The starting design was a 118-residue nanobody that sat across a helical surface and an adjoining loop of its target, a DUF3168 domain-containing protein from Pseudomonadota. All structures and binding effects described here were predicted, not measured.

Target sequence: MTNASFALQSAVFAALCADETMQSLVGVPPRLYDAVPPNPVFPYAVLGDGSETNAGTATEESSEHILTLTAWSQNGGHAESKSIADAIRFRLNNATLSLDGHALVDLRFVDCDYARQTDGETYSAKLRFRAVTEPI

Starting nanobody: QVQLVESGGGLVQAGGSLRLSCVVSGSIYSVHILGWYRQAPGKQRELVAAIASNGRTDYVDSVKGRFTISKDNAKKTVYLQMNSLKPEDTADYFCNLQIYQRGREEVWGQGTQVTVSS

A model of the two together, with the target as the first chain:
């Protein structure tokens, strides 16, 4: 059985990589990374820190996940990172995804933080999602 | 099981053309991305061109205007037309398939060598 957190990550990456809006914004295949390569091409998105918490009952196993994604941009302002964040939110909020060995019960957008980095050229949008999974 | 078989590599003089082919055997599902990557000796493998199942394409900047990716769905074949070849295009060229049916699955071909002489 695949780990629930890994199954969720894998399904999220697959959904975003297949998404036409993501392809228009971050390339084909979309520049979506778990580990950012050296000297990455902008714009790109990356998996951030997350968590998995037991949410089960006496009769049902369940996990609650926090998943973060950060879009990175160097296109002269917040517009590009906000567009990528909107595409990610639109694709994932309330999405139905197929997880290996698990059922995705719920996937909800929580918040997004937008920032300009200290170099004055790099812009970020950090999205946070909450998911609930159950084993099959 | 999906397999990818490349062909069409070889030796060509600078300014010349080659057409690479990659035949896909097995199921590729309706949602997928086919691509060509290359790796020169001592360097990391890099994306050259990709085409999604919806027809959207992307290219590395160094080949834009010179290379064209295309596919023939009936033959389950993806092509890379390489024109105006330069010595810096010398590399092993690899076909790649990404499938999004049950998460992201990735398949690589064995590669075909392209050598561009000056």
């Amino acid at each position: 059985m695949t780990n629930a957190s890994f199954a969720l990550q894998s399904a999220v990456f697959a959904a975003l990589c297949a998404d036409e809006t993501m392809q228009s914004l971050v390339g084909v295949p979309p520049r979506l990374y778990d580990a950012v390569p050296p000297n990455p091409v902008f714009p790109y998105a990356v998996l951030g820190d997350g968590s998995e918490t037991n949410a089960g009952t006496a009769t049902e196993e369940s996990s609650e996940h926090i998943l973060t994604l950060t879009a990175w941009s160097q296109n002269g302002g917040h517009a590009e990172s906000k567009s990528i964040a909107d595409a990610i939110r639109f694709r994932l909020n309330n999405a139905t995804l197929s997880l290996d060995g698990h059922a995705l019960v719920d996937l909800r957008f929580v918040d997004c933080d937008y920032a300009r980095q200290t170099d004055g050229e790099t812009y970020s949008a950090k999205l946070r999602f909450r998911a609930v999974t159950e084993p099959i | 099981q999906v397999q990818l078989v490349e062909s069409g590599g070889g030796l060509v003089q600078a300014g010349g053309s080659l057409r690479l082919s990659c035949v896909v055997s097995g199921s590729i599902y309706s949602v997928h991305i086919l691509g060509w990557y290359r790796q020169a000796p001592g360097k990391q493998r890099e994306l050259v061109a990709a085409i999604a199942s919806n027809g959207r394409t992307d290219y590395v900047d160094s080949v834009k205007g010179r290379f064209t990716i295309s596919k023939d769905n009936a033959k389950k074949t993806v092509y890379l037309q390489m024109n105006s070849l330069k010595p810096e295009d010398t590399a092993d060229y690899f076909c790649n398939l990404q499938i999004y049916q049950r998460g992201r699955e990735e398949v690589w071909g064995q590669g075909t060598q392209v050598t561009v002489s000056s």

Numbering runs sequentially along each chain and follows no antibody scheme. On the helical surface, the binder's Tyr100 lay against target Ala14, Cys17 and Ala18, and its Val31 also met Ala18. Binder Asn54 hydrogen-bonded to target Glu20 and Gln23, with binder Arg56 alongside. The target's loop presented Val28 and Pro29 to a cluster formed by the binder's Ile33, Leu47, Ala50, Asp58 and Gln98.

## Y100V

This edit shortened Tyr100 in CDR3, which covered target Ala14, Cys17 and Ala18. Per the model, binding moved downward, and the starting sequence remained the working design. Valine kept only the Cys17 contact, and binder Ile33 also lost target Val28. The small branched side chain probably could not span the surface that the ring had covered.

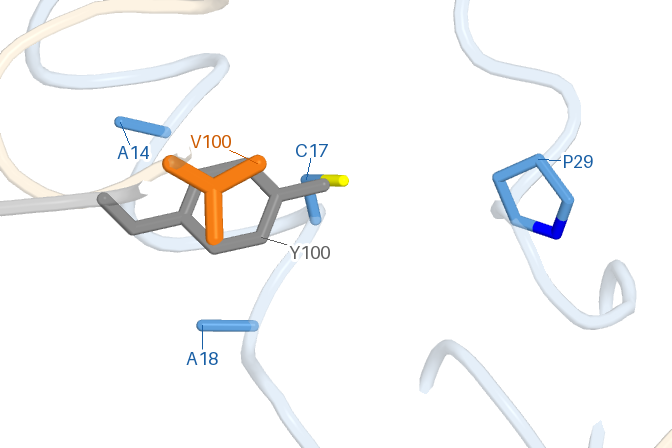
Y100V, with the old side chain in gray, the new one in orange, and target Ala14, Cys17, Ala18 and Pro29 in blue. The close-ups each come from a single predicted structure, whose polar contacts are dashed; the text follows the consensus of the predictions, so the two can differ.

## A50P+A52G

In CDR2, Ala50 rested on target Val28, while Ala52 grazed Gln23 and Val28. The variant's predicted grip was far looser than before, and it was dropped. It had no reliable placement from which to read contacts. Proline removes a backbone hydrogen-bond donor and glycine adds flexibility, so either may have unsettled the strand facing Val28.

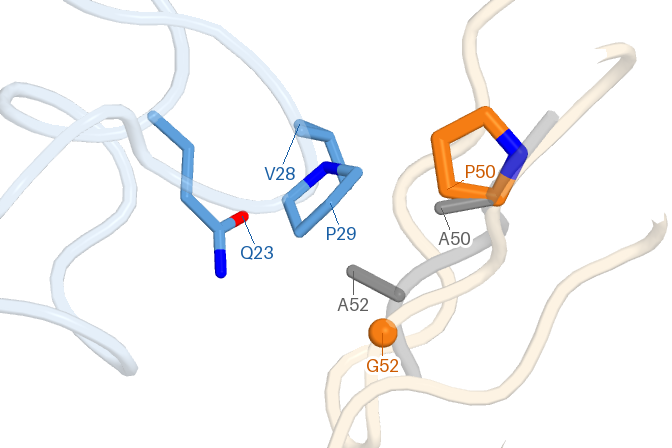
A50P+A52G beside target Gln23, Val28 and Pro29.

## A52V+D58H

This pair enlarged Ala52, which brushed target Gln23 and Val28, and replaced CDR2's Asp58, which leaned on Val28 and hydrogen-bonded to its backbone. The edits were predicted to impair binding severely and were not kept. The complex could not be modelled with confidence. Crowding near Val28 and loss of the hydrogen bond were both plausible causes.

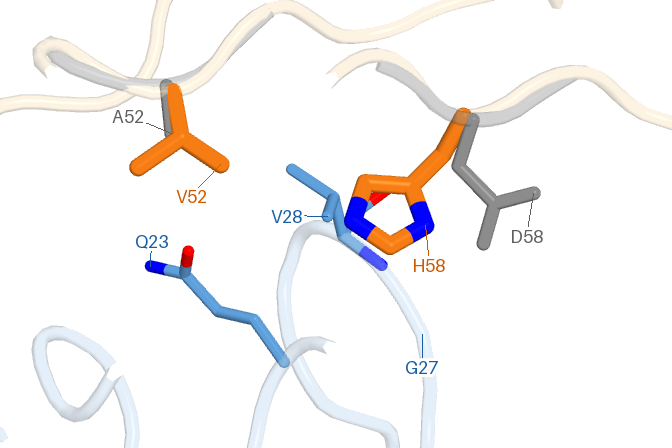
A52V+D58H laid onto the earlier design's pose, with target Gln23, Gly27 and Val28.

## Y100W+G103E

Both edits fell in CDR3, where Tyr100 lay over target Ala14, Cys17 and Ala18, and Gly103 skimmed Ser10 and Ala14. Predicted binding went down sharply, so the working design stood. No dependable pose emerged. Two larger side chains may have been too much so close to the helix, though neither could be blamed individually.

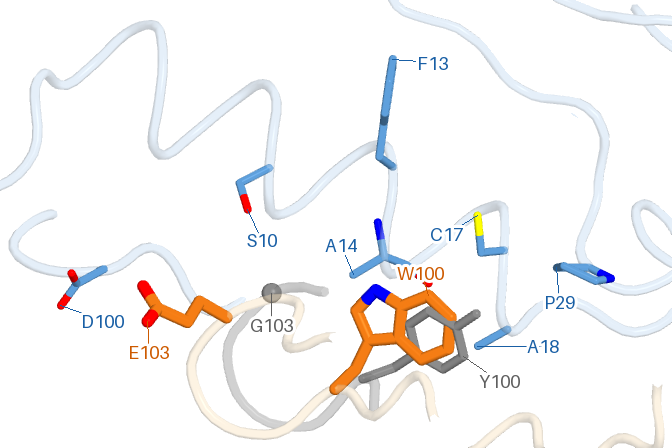
Y100W+G103E superimposed on the earlier pose, near target Ser10, Phe13, Ala14, Cys17 and Ala18.

## Q101R+G103D

CDR3's Gln101 had no consistent target contact, and Gly103 only just reached target Ser10 and Ala14. The binder with both edits was expected to bind more avidly than the working design, and it took that place.

Arg101 grazed target Ala14, and Asp103 settled against Ser10. Between them, the binder's unedited Arg102 gained contacts with target Ser98 and Asp100, including a salt bridge to the latter. The pair may have helped by repositioning CDR3 so that this neighbor could engage, but their contributions could not be separated.

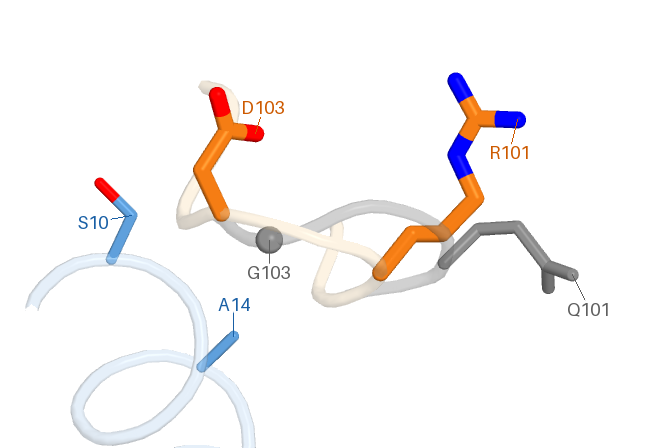
Q101R+G103D with target Ser10 and Ala14.

## D58M+Q98W

Both positions faced the target's loop: binder Asp58 touched Val28 and bonded to its backbone, while Gln98 in CDR3 met Pro29. For modelled binding, the pair was very harmful, and it was discarded. The binder's position became uncertain. Methionine cannot reproduce aspartate's hydrogen bonding, and tryptophan may have been too bulky beside Pro29.

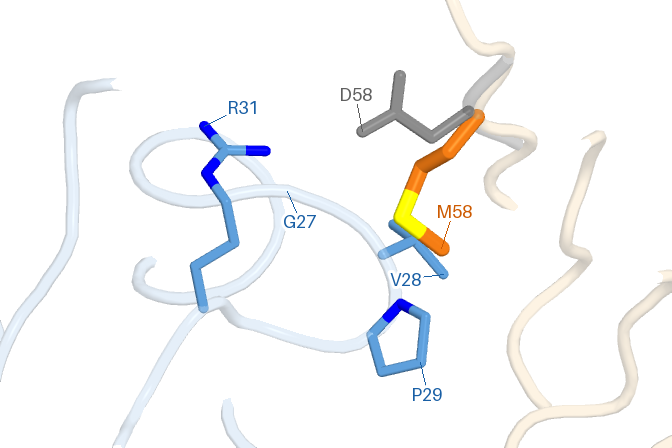
D58M overlaid on the earlier pose, with target Gly27, Val28, Pro29 and Arg31.

## R56T+R101W

Arg56 in CDR2 stretched across target Gln23, Ser24 and Val28, whereas Arg101 made only glancing contact with Ala14. Relative to the working design, computed binding moved far downward, and neither edit was retained. There was no trustworthy complex to inspect. Threonine probably lacked arginine's reach, although the large ring at 101 could equally have disturbed CDR3.

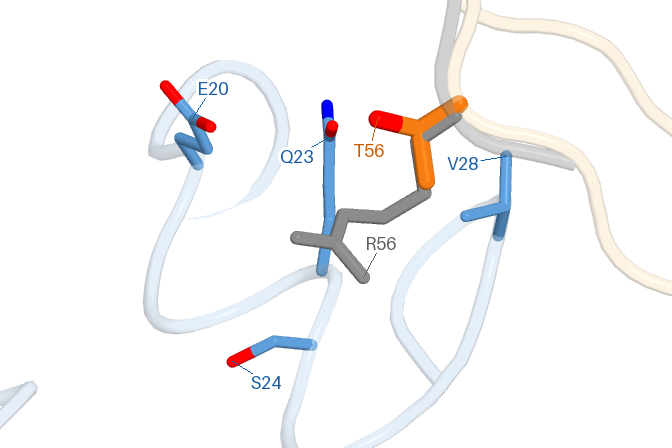
R56T laid onto the earlier pose, with target Glu20, Gln23, Ser24 and Val28.

## N54Y

In the working design, CDR2's Asn54 hydrogen-bonded to target Gln23. The tyrosine variant's predicted grip was much looser, so asparagine stayed. This single edit was enough to leave the binder without a convincing placement. The site likely suits a compact polar group, and tyrosine would carry its hydroxyl much farther out than the amide it replaced.

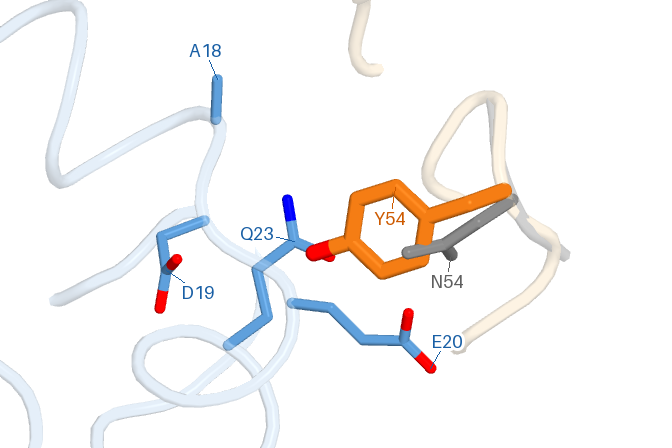
N54Y superimposed on the earlier pose, with target Ala18, Asp19, Glu20 and Gln23.

## I33T+D103G

Ile33 in CDR1 contacted target Val28 and Pro29, while Asp103, here returned to glycine, rested on Ser10. The pair was predicted to improve binding, and the variant became the working design, with Arg101 still in place.

Thr33 kept the Pro29 contact, and Gly103 lightly touched target Ser10 and Phe13. Binder Tyr100 left target Ala18 and gained Phe13 and Pro30, while binder Arg102 traded Ser98 for Phe6. Binder Asp58 lost its hydrogen bond to the Val28 backbone. The smaller side chains may have let the nanobody reseat against the target's aromatic residues. Whichever edit mattered more, this arrangement needed neither Asp103 nor the Asp58 bond.

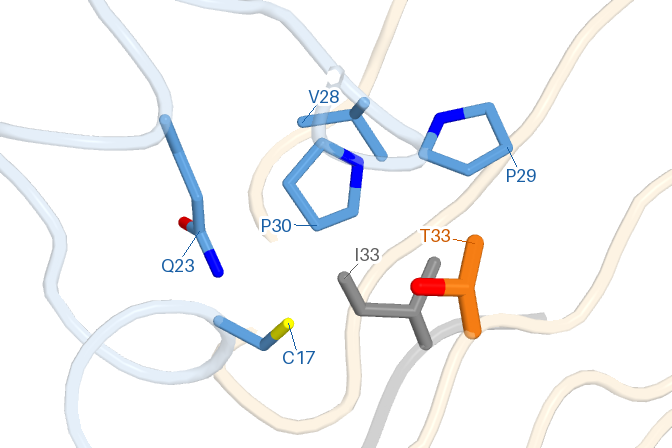
I33T with target Cys17, Gln23, Val28, Pro29 and Pro30.

## I51Y+Y100H

Ile51 in CDR2 scarcely reached target Val28, while Tyr100 now lay against Phe13, Ala14, Cys17 and Pro30. Predicted binding went down steeply, and the variant was set aside with its pose unresolved. Histidine is smaller and more polar than tyrosine and may have suited that nonpolar patch poorly. The added bulk at 51 could also have distorted CDR2.

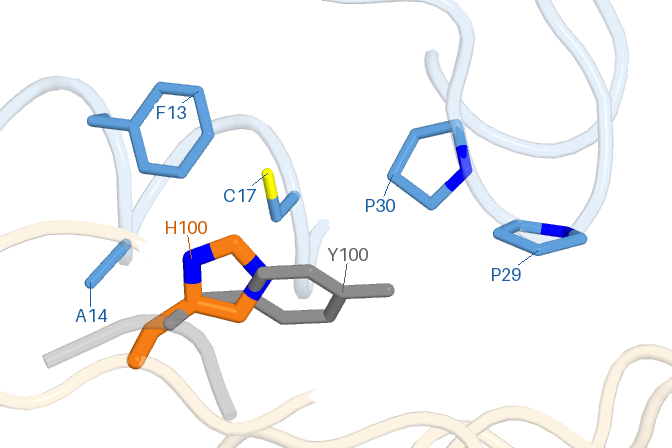
Y100H overlaid on the earlier pose, with target Phe13, Ala14, Cys17, Pro29 and Pro30.

## Y100V in a new setting

Valine again replaced Tyr100, which now bridged the target's helix, at Phe13, Ala14 and Cys17, and its loop, at Pro30. This binder was expected to bind far less avidly than the working design and was not carried forward. Unlike the first valine variant, it could not be placed reliably, suggesting that the reseated interface depended more heavily on the ring.

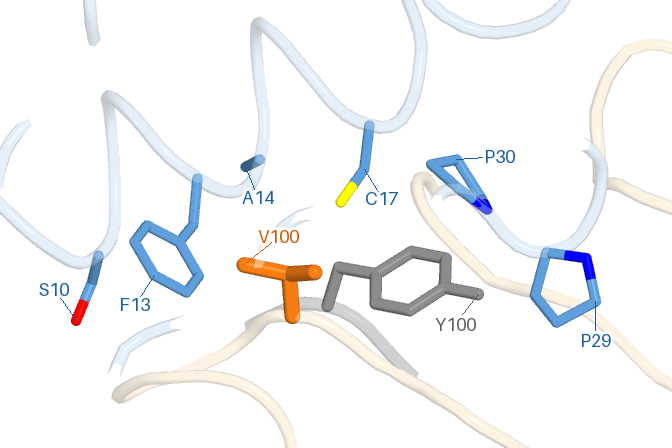
Y100V among target Ser10, Phe13, Ala14, Cys17, Pro29 and Pro30.

## Y100I

Isoleucine offered a somewhat larger aliphatic substitute for Tyr100 against target Phe13, Ala14, Cys17 and Pro30. For predicted binding, the edit was strongly harmful, and tyrosine was kept. Again no secure pose was found. Hydrophobicity alone seemed insufficient, and the position probably needed tyrosine's length and flat face.

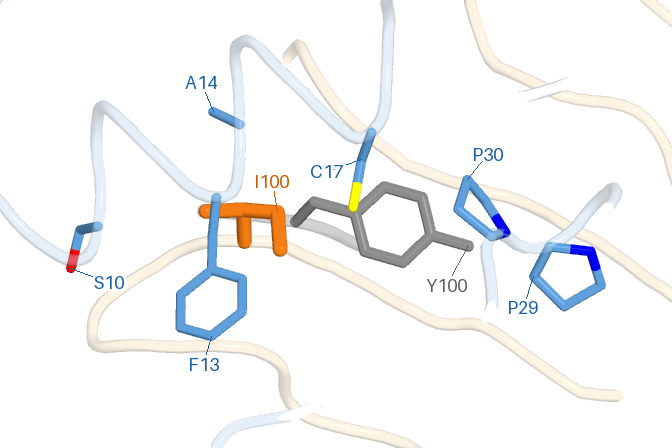
Y100I with target Ser10, Phe13, Ala14, Cys17, Pro29 and Pro30.

## A50Q+R102E

Binder Ala50 sat against target Val28, and Arg102 lay on target Phe6 while forming its salt bridge with Asp100. Per the model, binding moved far downward, leaving the working design unchanged. The new contacts could not be established. Glutamate may have been repelled by target Asp100, and glutamine may have crowded Val28.

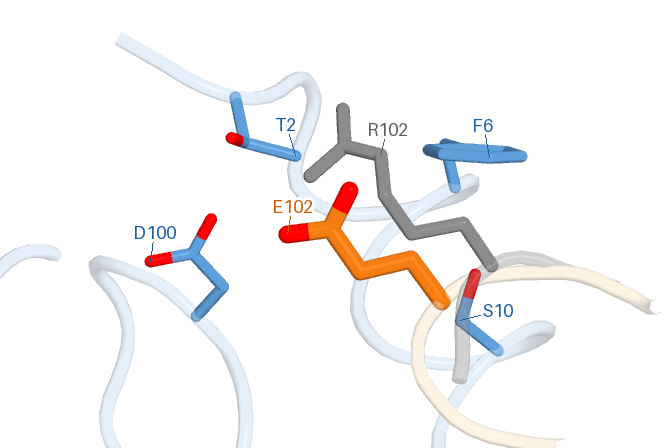
R102E laid onto the earlier pose, with target Thr2, Phe6, Ser10 and Asp100.

## R102Y

Here Arg102 alone was replaced, removing the charged side chain that touched target Phe6 and paired with Asp100. The variant's modelled grip was tighter than before, and it became the working design.

Tyr102 kept the Phe6 contact and hydrogen-bonded to target Asp100, while binder Tyr100 lost Ala14. The salt bridge was therefore dispensable. An aromatic ring probably matched Phe6 better, with the hydroxyl still giving the carboxylate a partner.

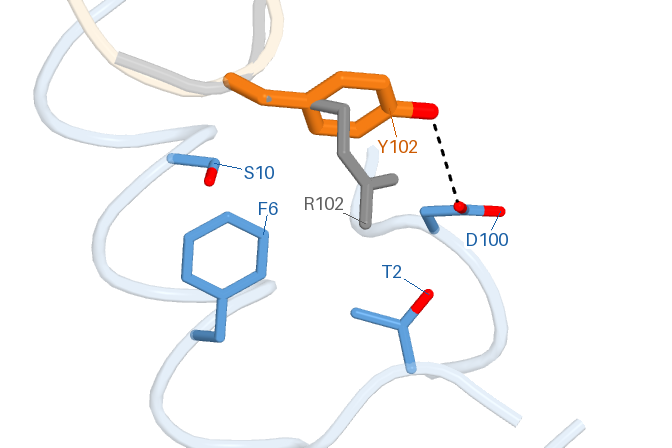
R102Y beside target Thr2, Phe6, Ser10 and Asp100.

## N54H+R104T

Binder Asn54 hydrogen-bonded to target Gln23. Arg104 in CDR3 lay against target Phe13 and bonded to the backbone of Pro30 and Leu32. Replacing both was predicted to impair binding greatly, and the variant was rejected.

His54 merely brushed target Ala18 and Glu20, and Thr104 hardly reached Phe13. The hydrogen bonds at both positions were gone, as was the one from binder Tyr102 to target Asp100. Losing polar anchors in two loops at once likely explained the drop, though each edit's share was unknown.

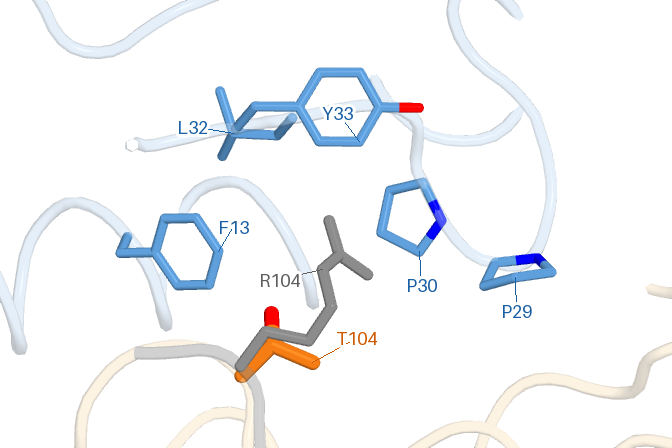
R104T with target Phe13, Pro29, Pro30, Leu32 and Tyr33.

## The resulting design

The best design carried I33T+Q101R+R102Y. It was predicted to bind far better than the start, and its interface was modelled with confidence.

Final nanobody: QVQLVESGGGLVQAGGSLRLSCVVSGSIYSVHTLGWYRQAPGKQRELVAAIASNGRTDYVDSVKGRFTISKDNAKKTVYLQMNSLKPEDTADYFCNLQIYRYGREEVWGQGTQVTVSS

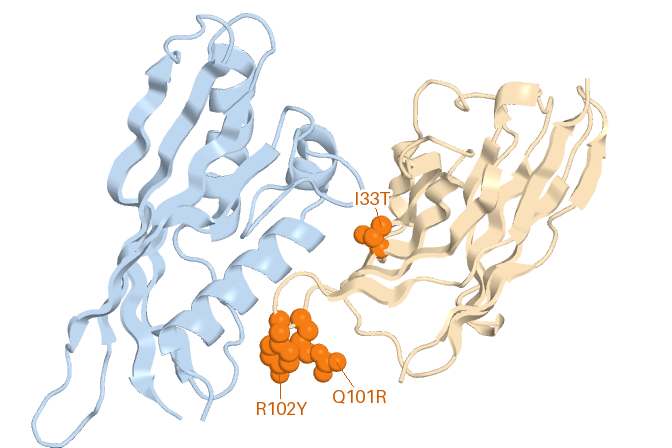
The whole final complex, with the target in pale blue, the binder in pale orange, and the side chains that differ from the start as orange spheres.

## What this target wants

The predictions favored a CDR3 that combined aromatic packing with hydrogen bonds. Tyrosine at binder position 100 covered target Phe13, Cys17 and Pro30, and another at 102 served both target Phe6 and Asp100. At 104, a long donor, arginine, crossed target Phe13 to reach the loop backbone.

Elsewhere they favored a compact amide at binder position 54 for target Gln23, with the long Arg56 beside it. Target Val28 and Pro29 fitted against the binder's small Thr33 and Ala50, supported by Leu47, Asp58 and Gln98.

The clearest things to avoid, each isolated by a single edit, were valine or isoleucine at binder position 100 and tyrosine at 54. Paired edits argued more tentatively against other rings at 100, negative charge at 102, shortening Arg56 or Arg104, and adding bulk or altering the backbone opposite the target's loop.